Reading a nanobody interface, variant by variant

The target is a bacterial DinB-like domain-containing protein: MPSKTRRGGQPMQERPQNHEVPDYEKPYVGAVPDGDLLAILEGQQADMLGLLDTLAEEQLEFRYAPGKWSIRQVIGHVADNERILAYRLLRFARGDATELPGYDENLLVAEGPFTSWTRAQAAADYSAVRQATLTLLRGLRPEDWQREGVANGLRHSVLLLACVIAGHEKHHLNILRERYLRE

The binder, a nanobody numbered sequentially along its chain, starts as: EVQLVESGGRLVRTGGSLRLSCAASGFIFSIFYMGWFRQAPGKEREVVAAIFLVDGLSWHADFVKGRFTISRDNAKNTVYLQMNSLKPEDTAVYYCAAIDSENFWKPGNYNYWGQGTQVTVSS

Backbone model:
Amino acid sequence: MPSKTRRGGQPMQERPQNHEVPDYEKPYVGAVPDGDLLAILEGQQADMLGLLDTLAEEQLEFRYAPGKWSIRQVIGHVADNERILAYRLLRFARGDATELPGYDENLLVAEGPFTSWTRAQAAADYSAVRQATLTLLRGLRPEDWQREGVANGLRHSVLLLACVIAGHEKHHLNILRERYLRE
Amino acid sequence: EVQLVESGGRLVRTGGSLRLSCAASGFIFSIFYMGWFRQAPGKEREVVAAIFLVDGLSWHADFVKGRFTISRDNAKNTVYLQMNSLKPEDTAVYYCAAIDSENFWKPGNYNYWGQGTQVTVSS
């Protein structure tokens, strides 16, 4: 039998070159490990849901310092960012070059429903967002990954947006583990 | 209240090396990034490098990449800037700064600043 190649996933995506990454997104892109982005996103979903499973409802309100978000708000913010970036990704992947605005994360968290959510509601919203992202990415043609548009005043490729979705979540998973849970 | 104290600035020749230090004290557990900025006479402050205190991932401005390296020593609450292959255009006051949010690339977002340390690179 010849050795088997990877099955069922998309080909491993290259990473954006450093000059292709806006400065404010370089830490997020740098947090993405090597490997297939869809597999990374699936693994990170398991990590986030696993983390939620370990928490009591009361722990979701915890803030590790004054002025910081609660755990519930962090998770909600991760899902919000993914929605927004997946929207940009969809449009650019399909050749819609309309310039798209940035967003104010503090406003969205402040006006979001997160403080009223149970653990189950937070998990459900997060999971639905991730599933929508995964089906969108699975549908991309190879050439779609290199398509570009302008978001938040700066050029973004579809590949870059997918990397930022993964890296932004990894960044917040690390914050949750190191500051909130103190592992 | 976070306090930052820089040290290590001095006169060096072109091609030389220098290491800057920034010691942090106070309520540092809320700080996400510490970074180095520089300001040459008549110019605006610009970010040189930043380090995420949670996991140690670092960012460097393109104009210093390959020459400068930011690092940290969590036990001493200190960050460093190793500067190699120095050029006359690196002459500036170097400031340590700290921010409690993710927006490390803009000076206006930083909550805490040191007093600065002068680096002069002679030809």

All structures and changes in binding here come from prediction, not measurement.

The binder's Phe104, in CDR3, rests against the target's Pro27. Does editing Phe104 to Trp lose or gain affinity?

Result: It gains a great deal of predicted affinity and becomes the working design. Trp104 keeps the target's Pro27 and also reaches Asp23, so the larger ring probably covers this helical surface better. The binder's Glu102 loses a hydrogen bond to target Tyr28.

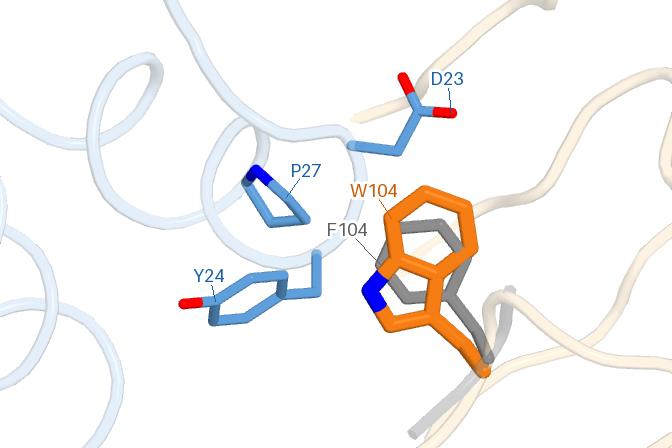
Phe104 to Trp, with the old side chain gray, the new one orange, and target Asp23, Tyr24 and Pro27 blue. These views use one predicted model apiece and draw its polar contacts as dashes; the discussion ignores those that don't recur across predictions.

In CDR1, the binder's Phe32 lies against target Ile175. Is there any binding benefit from Phe32 to Pro?

Result: None; it is a predicted liability and is set aside. Proline only grazes target Lys68. The binder's Tyr33 gains contact with target His171, but its Glu102 loses that partner and its Phe52 trades target Ile175 for Pro27. Proline's rigid backbone may disturb the surrounding loops.

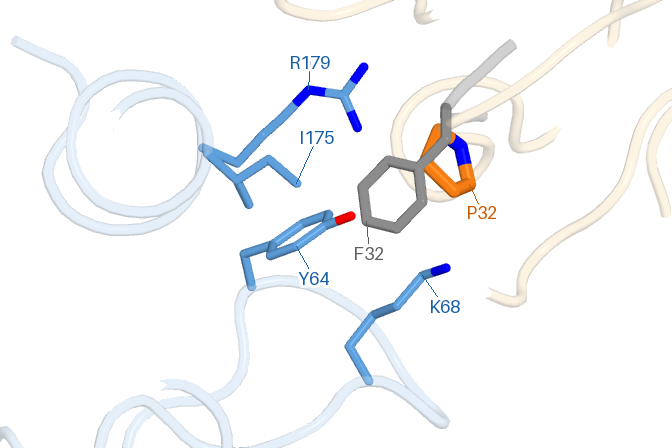
Phe32 to Pro, with target Tyr64, Lys68, Ile175 and Arg179.

The binder's Phe27, also in CDR1, sits on Ala65 in a target loop. Would Phe27 to Lys be expected to raise or lower binding?

Result: Lower it sharply, by prediction, so Phe27 stays. No reliable bound arrangement emerges. A flexible, charged side chain is probably a poor substitute for a ring on this nonpolar spot.

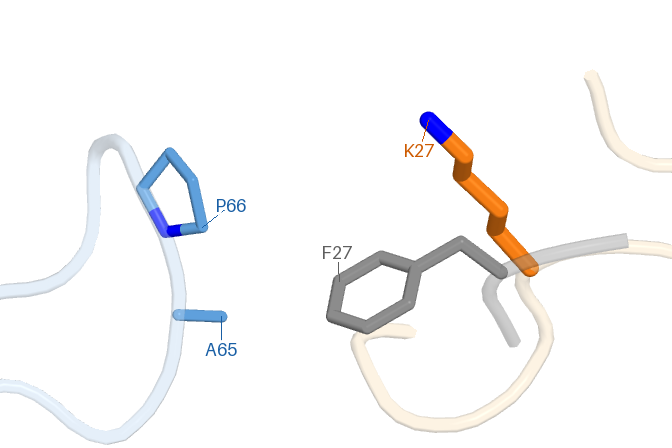
Phe27 to Lys, with target Ala65 and Pro66.

The binder's Phe52, in CDR2, meets target His171 and Ile175, while its Trp104 covers target Asp23 and Pro27. Does pairing Phe52 to Leu with Trp104 to Phe lose or gain affinity?

Result: It loses much predicted affinity and is dropped. The binder cannot be placed with confidence. Shrinking both side chains may loosen two patches at once, though their shares are unknown.

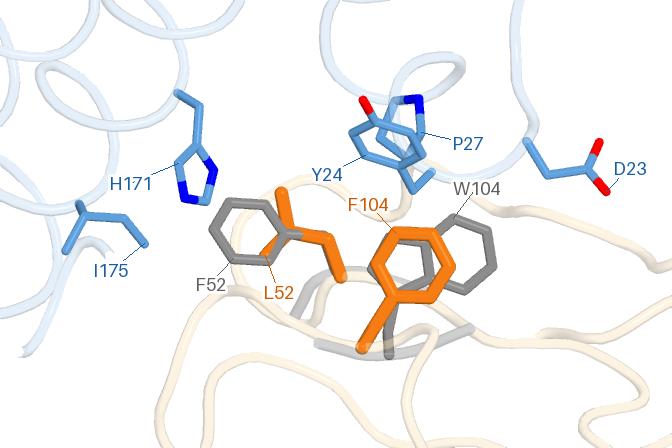
Phe52 to Leu and Trp104 to Phe, with target Asp23, Tyr24, Pro27, His171 and Ile175.

In CDR1, the binder's Phe29 touches target Tyr64, Arg179 and Arg182, and its backbone hydrogen-bonds to Arg179. Is there any benefit from Phe29 to Glu together with Trp104 to Arg, over target Asp23 and Pro27?

Result: None; the pair is a severe predicted liability, and neither edit is kept. The modelled complex is too uncertain to read. Replacing two rings with charges plausibly costs more packing than nearby opposite charges can repay.

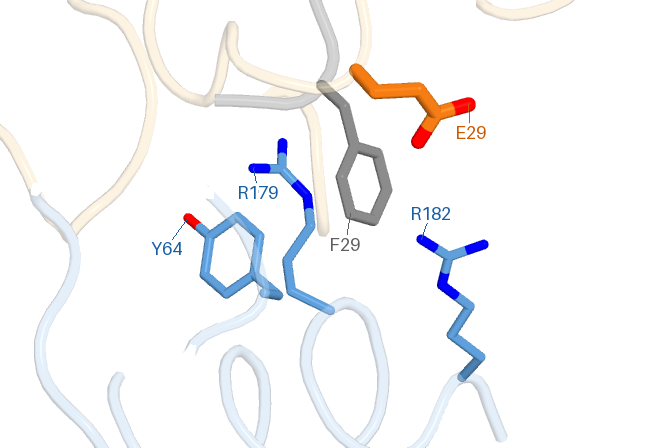
Phe29 to Glu, laid onto the earlier design's pose, with target Tyr64, Arg179 and Arg182.

The binder's Trp59, in CDR2, lies along target Asp23 and Lys26. Would Trp59 to Arg raise or lower binding?

Result: It is expected to lower it greatly, so Trp59 remains. There is no trustworthy pose to inspect. Arginine might suit the aspartate, but it gives up a broad ring and brings positive charge near the lysine.

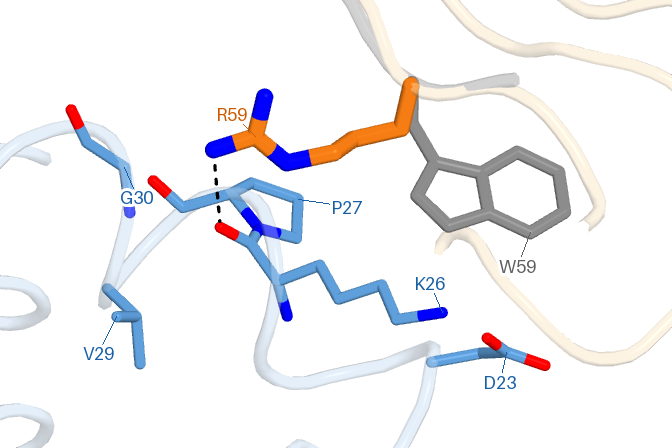
Trp59 to Arg, with target Asp23, Lys26, Pro27, Val29 and Gly30.

The binder's Phe32 contacts target Ile175, and its Trp105, in CDR3, leans on target Tyr24. Does a variant with Phe32 to Leu and Trp105 to Tyr lose or gain affinity?

Result: It gains predicted affinity, and both edits enter the working design. Tyr105 keeps the aromatic contact with target Tyr24, while Leu32 only brushes target Tyr64, Lys68 and Arg179. Smaller side chains may fit more comfortably, but this variant alone cannot credit either edit.

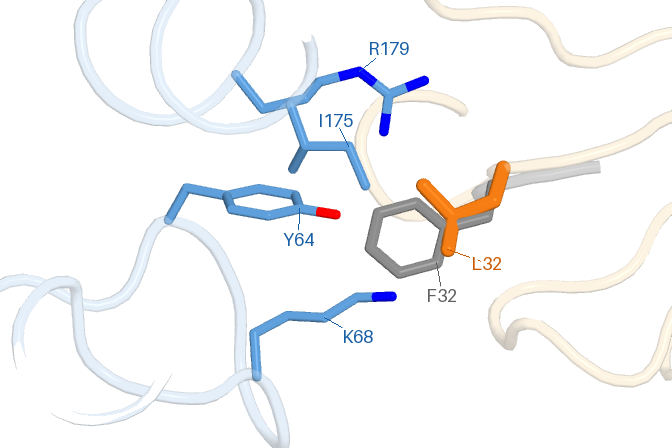
Phe32 to Leu, with target Tyr64, Lys68, Ile175 and Arg179.

The binder's Leu57, in CDR2, covers target Gly30 and Ala31, while its Asn103, in CDR3, has no lasting partner. Is there any benefit from Leu57 to Ile with Asn103 to Lys?

Result: Yes, a predicted benefit, and both are carried forward. Ile57 covers the same residues and Lys103 lightly touches target Glu105, although the binder's Asp55 loses its hydrogen bond to target Asn174. Charge attraction, a better fit of isoleucine, or both could be responsible.

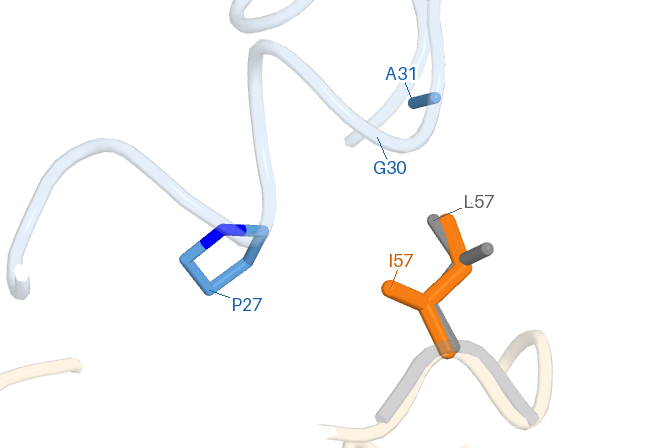
Leu57 to Ile, with target Pro27, Gly30 and Ala31.

The binder's Phe29 now holds target Arg179 through its backbone, and its Phe52 still meets target His171 and Ile175. Would Phe29 to Met with Phe52 to Ser raise or lower binding?

Result: Lower it substantially, by prediction, so the working design stands. Met29 keeps the backbone bond and settles against target Tyr64 and Arg179, but Ser52 makes no stable contact. Losing the ring at 52 is the likelier cause, though it is not isolated.

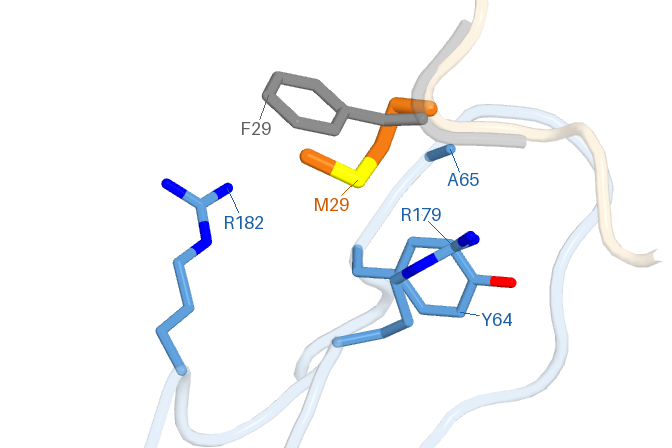
Phe29 to Met, with target Tyr64, Ala65, Arg179 and Arg182.

Consider the binder's Phe52, on target His171 and Ile175, alongside its Tyr105, on target Tyr24. Does Phe52 to Ile with Tyr105 to Gln lose or gain affinity?

Result: Predicted affinity falls steeply, and both edits are discarded. Ile52 touches target Pro27 and His171 but no longer Ile175, and Gln105 still meets target Tyr24. Flat rings may fit these surfaces better than either replacement.

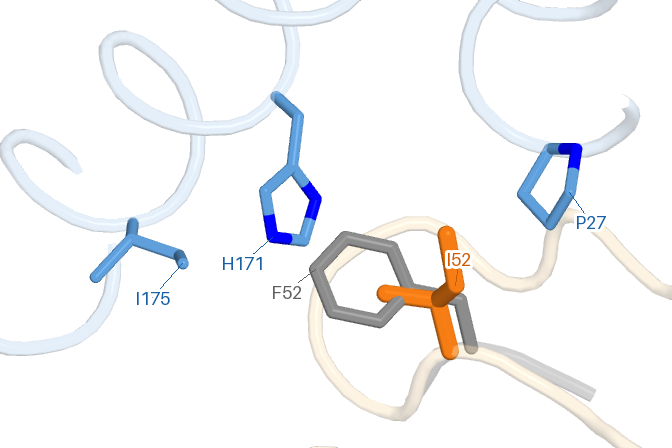
Phe52 to Ile, with target Pro27, His171 and Ile175.

In CDR3, the binder's Asp100 makes a backbone hydrogen bond to target Lys68. Is there any benefit from Asp100 to Leu?

Result: None; it is a predicted liability, and Asp100 stays. The backbone bond survives, so the contacts do not explain the loss. Aspartate's negative charge may help near the lysine.

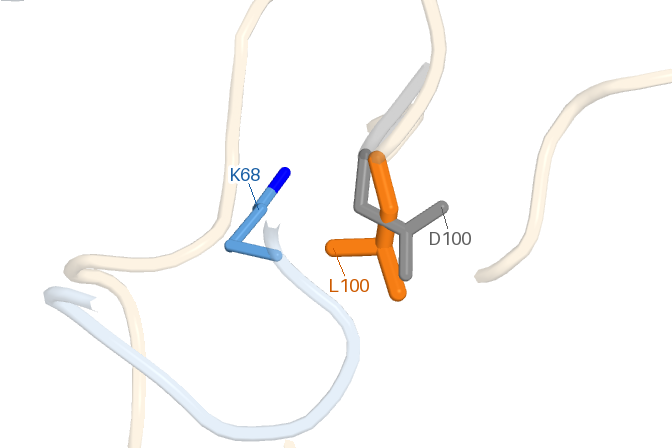
Asp100 to Leu, with target Lys68.

The binder's Ile57 sits over target Gly30 and Ala31. Would Ile57 to Tyr raise or lower binding?

Result: Neither; predicted binding is about the same, and Ile57 is retained. Tyrosine touches target Lys26, Pro27 and Gly30 but leaves Ala31, apparently an even trade.

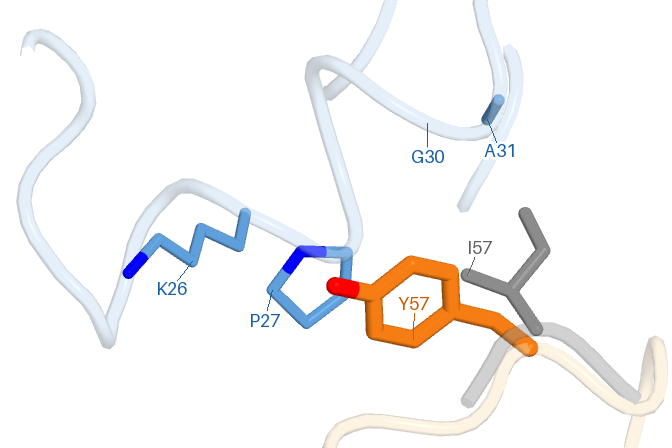
Ile57 to Tyr, with target Lys26, Pro27, Gly30 and Ala31.

In CDR2, the binder's Leu53 just reaches target Arg179, and its Ile57 covers target Gly30 and Ala31. Does Leu53 to Trp with Ile57 to Leu lose or gain affinity?

Result: It loses heavily in predicted affinity and is not kept. Both positions keep their contacts. Elsewhere, binder Tyr33 leaves target Pro27 and binder Trp59 loses a hydrogen bond to target Asp23, while binder Asp55 regains its bond to target Asn174. The bulky tryptophan may shift the loop, though the return to leucine could contribute.

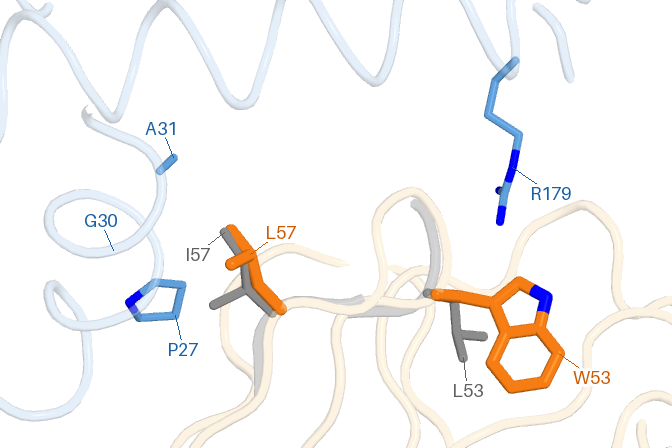
Leu53 to Trp and Ile57 to Leu, with target Pro27, Gly30, Ala31 and Arg179.

The binder's Leu32 makes glancing contact with target Tyr64, Lys68, Ile175 and Arg179. Is there any benefit from Leu32 to Trp?

Result: None; it is a large predicted liability and is dropped. Trp32 hydrogen-bonds to target Tyr64 and presses on His171 and Ile175. However, binder Glu102 loses that histidine and binder Val54 loses that isoleucine, suggesting that the big ring crowds out its neighbours.

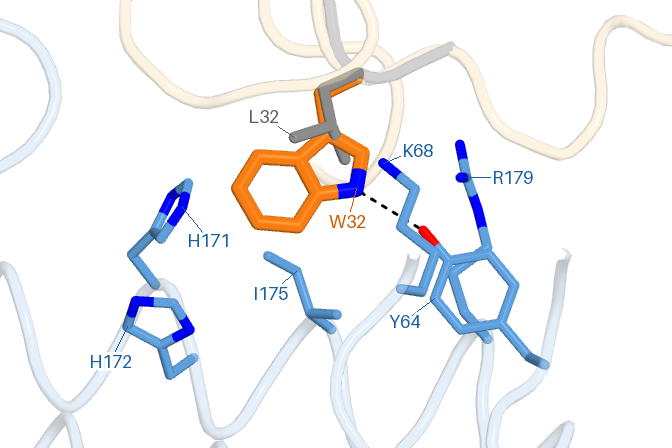
Leu32 to Trp, with target Tyr64, Lys68, His171, His172, Ile175 and Arg179.

At the same lightly touching binder position, would Leu32 to Phe raise or lower binding?

Result: It is expected to lower it markedly, so Leu32 stays. Phenylalanine regains its packing on target Ile175, so lost contacts are not the explanation; the site may simply accommodate rings poorly. This single edit shows that leucine itself matters, and suggests that it drove the earlier gain shared with Tyr105.

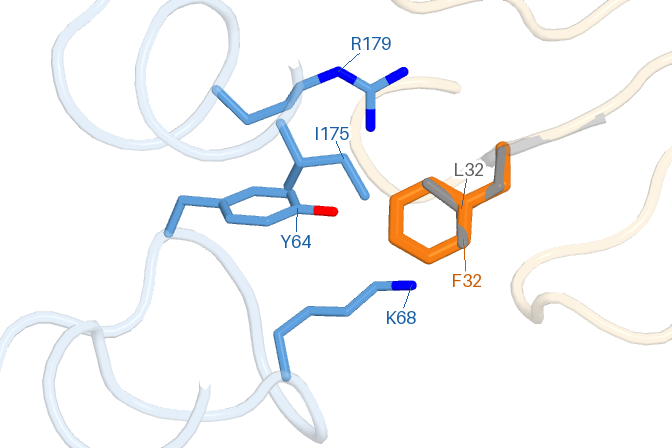
Leu32 to Phe, with target Tyr64, Lys68, Ile175 and Arg179.

The binder's Asp55, in CDR2, skims target Asn174, and its Asp100 has a backbone bond to target Lys68. Does Asp55 to Thr with Asp100 to Lys lose or gain affinity?

Result: It suffers a large predicted loss, and both aspartates remain. No dependable binding geometry is found. Lys100 may repel the target's lysine, consistent with a preference for negative charge there, but Thr55 could also be at fault.

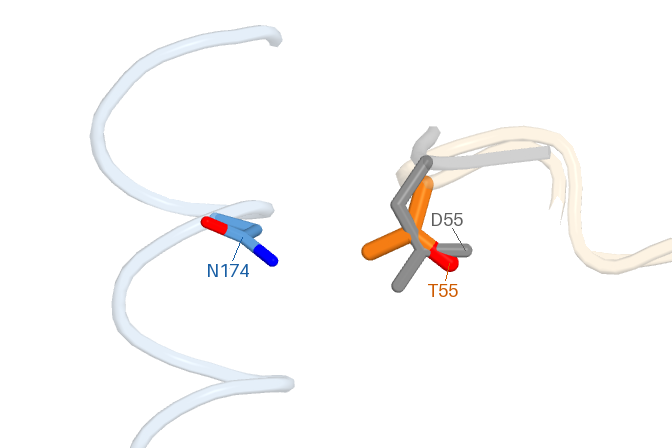
Asp55 to Thr, laid onto the earlier design's pose, with target Asn174.

The binder's Phe29 bonds through its backbone to target Arg179, and its Trp104 spans target Asp23 and Pro27. Is there any benefit from Phe29 to Glu with Trp104 to Phe?

Result: None; predicted binding is far weaker, and the pair is set aside. Glu29 keeps the backbone bond, but Phe104 no longer reaches target Asp23, and binder Ile57 slips off target Gly30. Undoing the favorable tryptophan probably accounts for at least part of the loss.

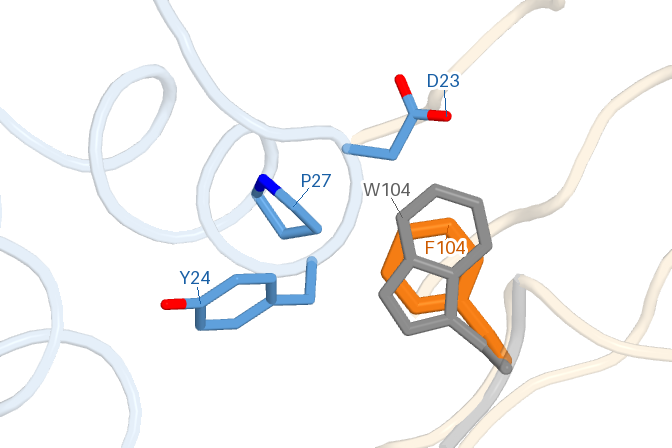
Trp104 to Phe, with target Asp23, Tyr24 and Pro27.

In CDR1, the binder's Ile31 also makes a backbone hydrogen bond to target Arg179. Would Ile31 to Thr raise or lower binding?

Result: Lower it greatly, by prediction, so Ile31 is kept. The bond persists, but binder Phe27 loses its contact with target Ala65. Isoleucine may support the shape of CDR1 in a way that the smaller, polar threonine cannot.

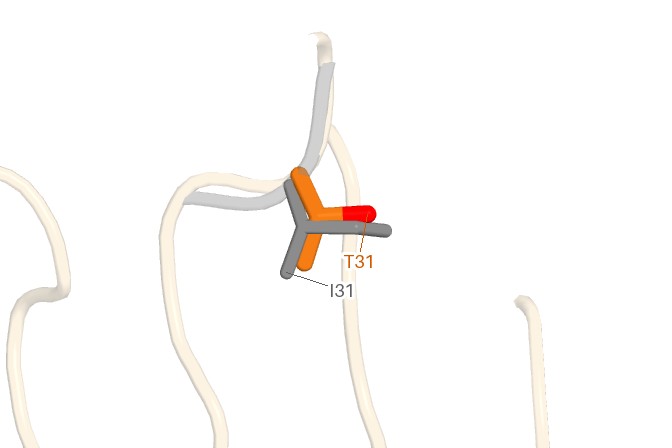
Ile31 to Thr, with no target residue close enough to be drawn.

The best design overall carries Phe32 to Leu, Leu57 to Ile, Asn103 to Lys, Phe104 to Trp and Trp105 to Tyr. It is predicted to bind far better than the start, with a confidently modelled interface.

Its sequence is: EVQLVESGGRLVRTGGSLRLSCAASGFIFSILYMGWFRQAPGKEREVVAAIFLVDGISWHADFVKGRFTISRDNAKNTVYLQMNSLKPEDTAVYYCAAIDSEKWYKPGNYNYWGQGTQVTVSS

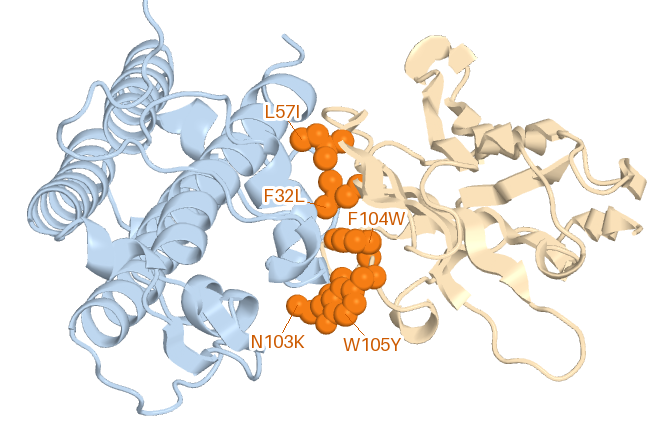
The final complex, with the target pale blue, the binder pale orange and the side chains that differ from the start as orange spheres.

Against the target's helical surface from Asp23 to Pro27, the predictions favor broad aromatic side chains: Trp59, Trp104 and probably a ring at binder position 105. Beside them, binder position 57 accepts isoleucine or tyrosine. On the target's helical stretch from His171 to Arg179, the binder's Phe52, Val54 and Glu102 carry the contacts. A ring appears preferable at 52, although it was only replaced alongside other edits.

In the binder's CDR1, the predictions favor nonpolar Phe27 and Ile31, with backbone bonds from positions 29 to 31 to target Lys68 and Arg179, and a medium-sized leucine at 32. In CDR3 they favor acidic Asp100 near target Lys68, and possibly Lys103 near target Glu105. They argue against proline or large rings at binder position 32, against swapping interface aromatics for charged residues, and against added bulk that displaces a neighbour's contacts.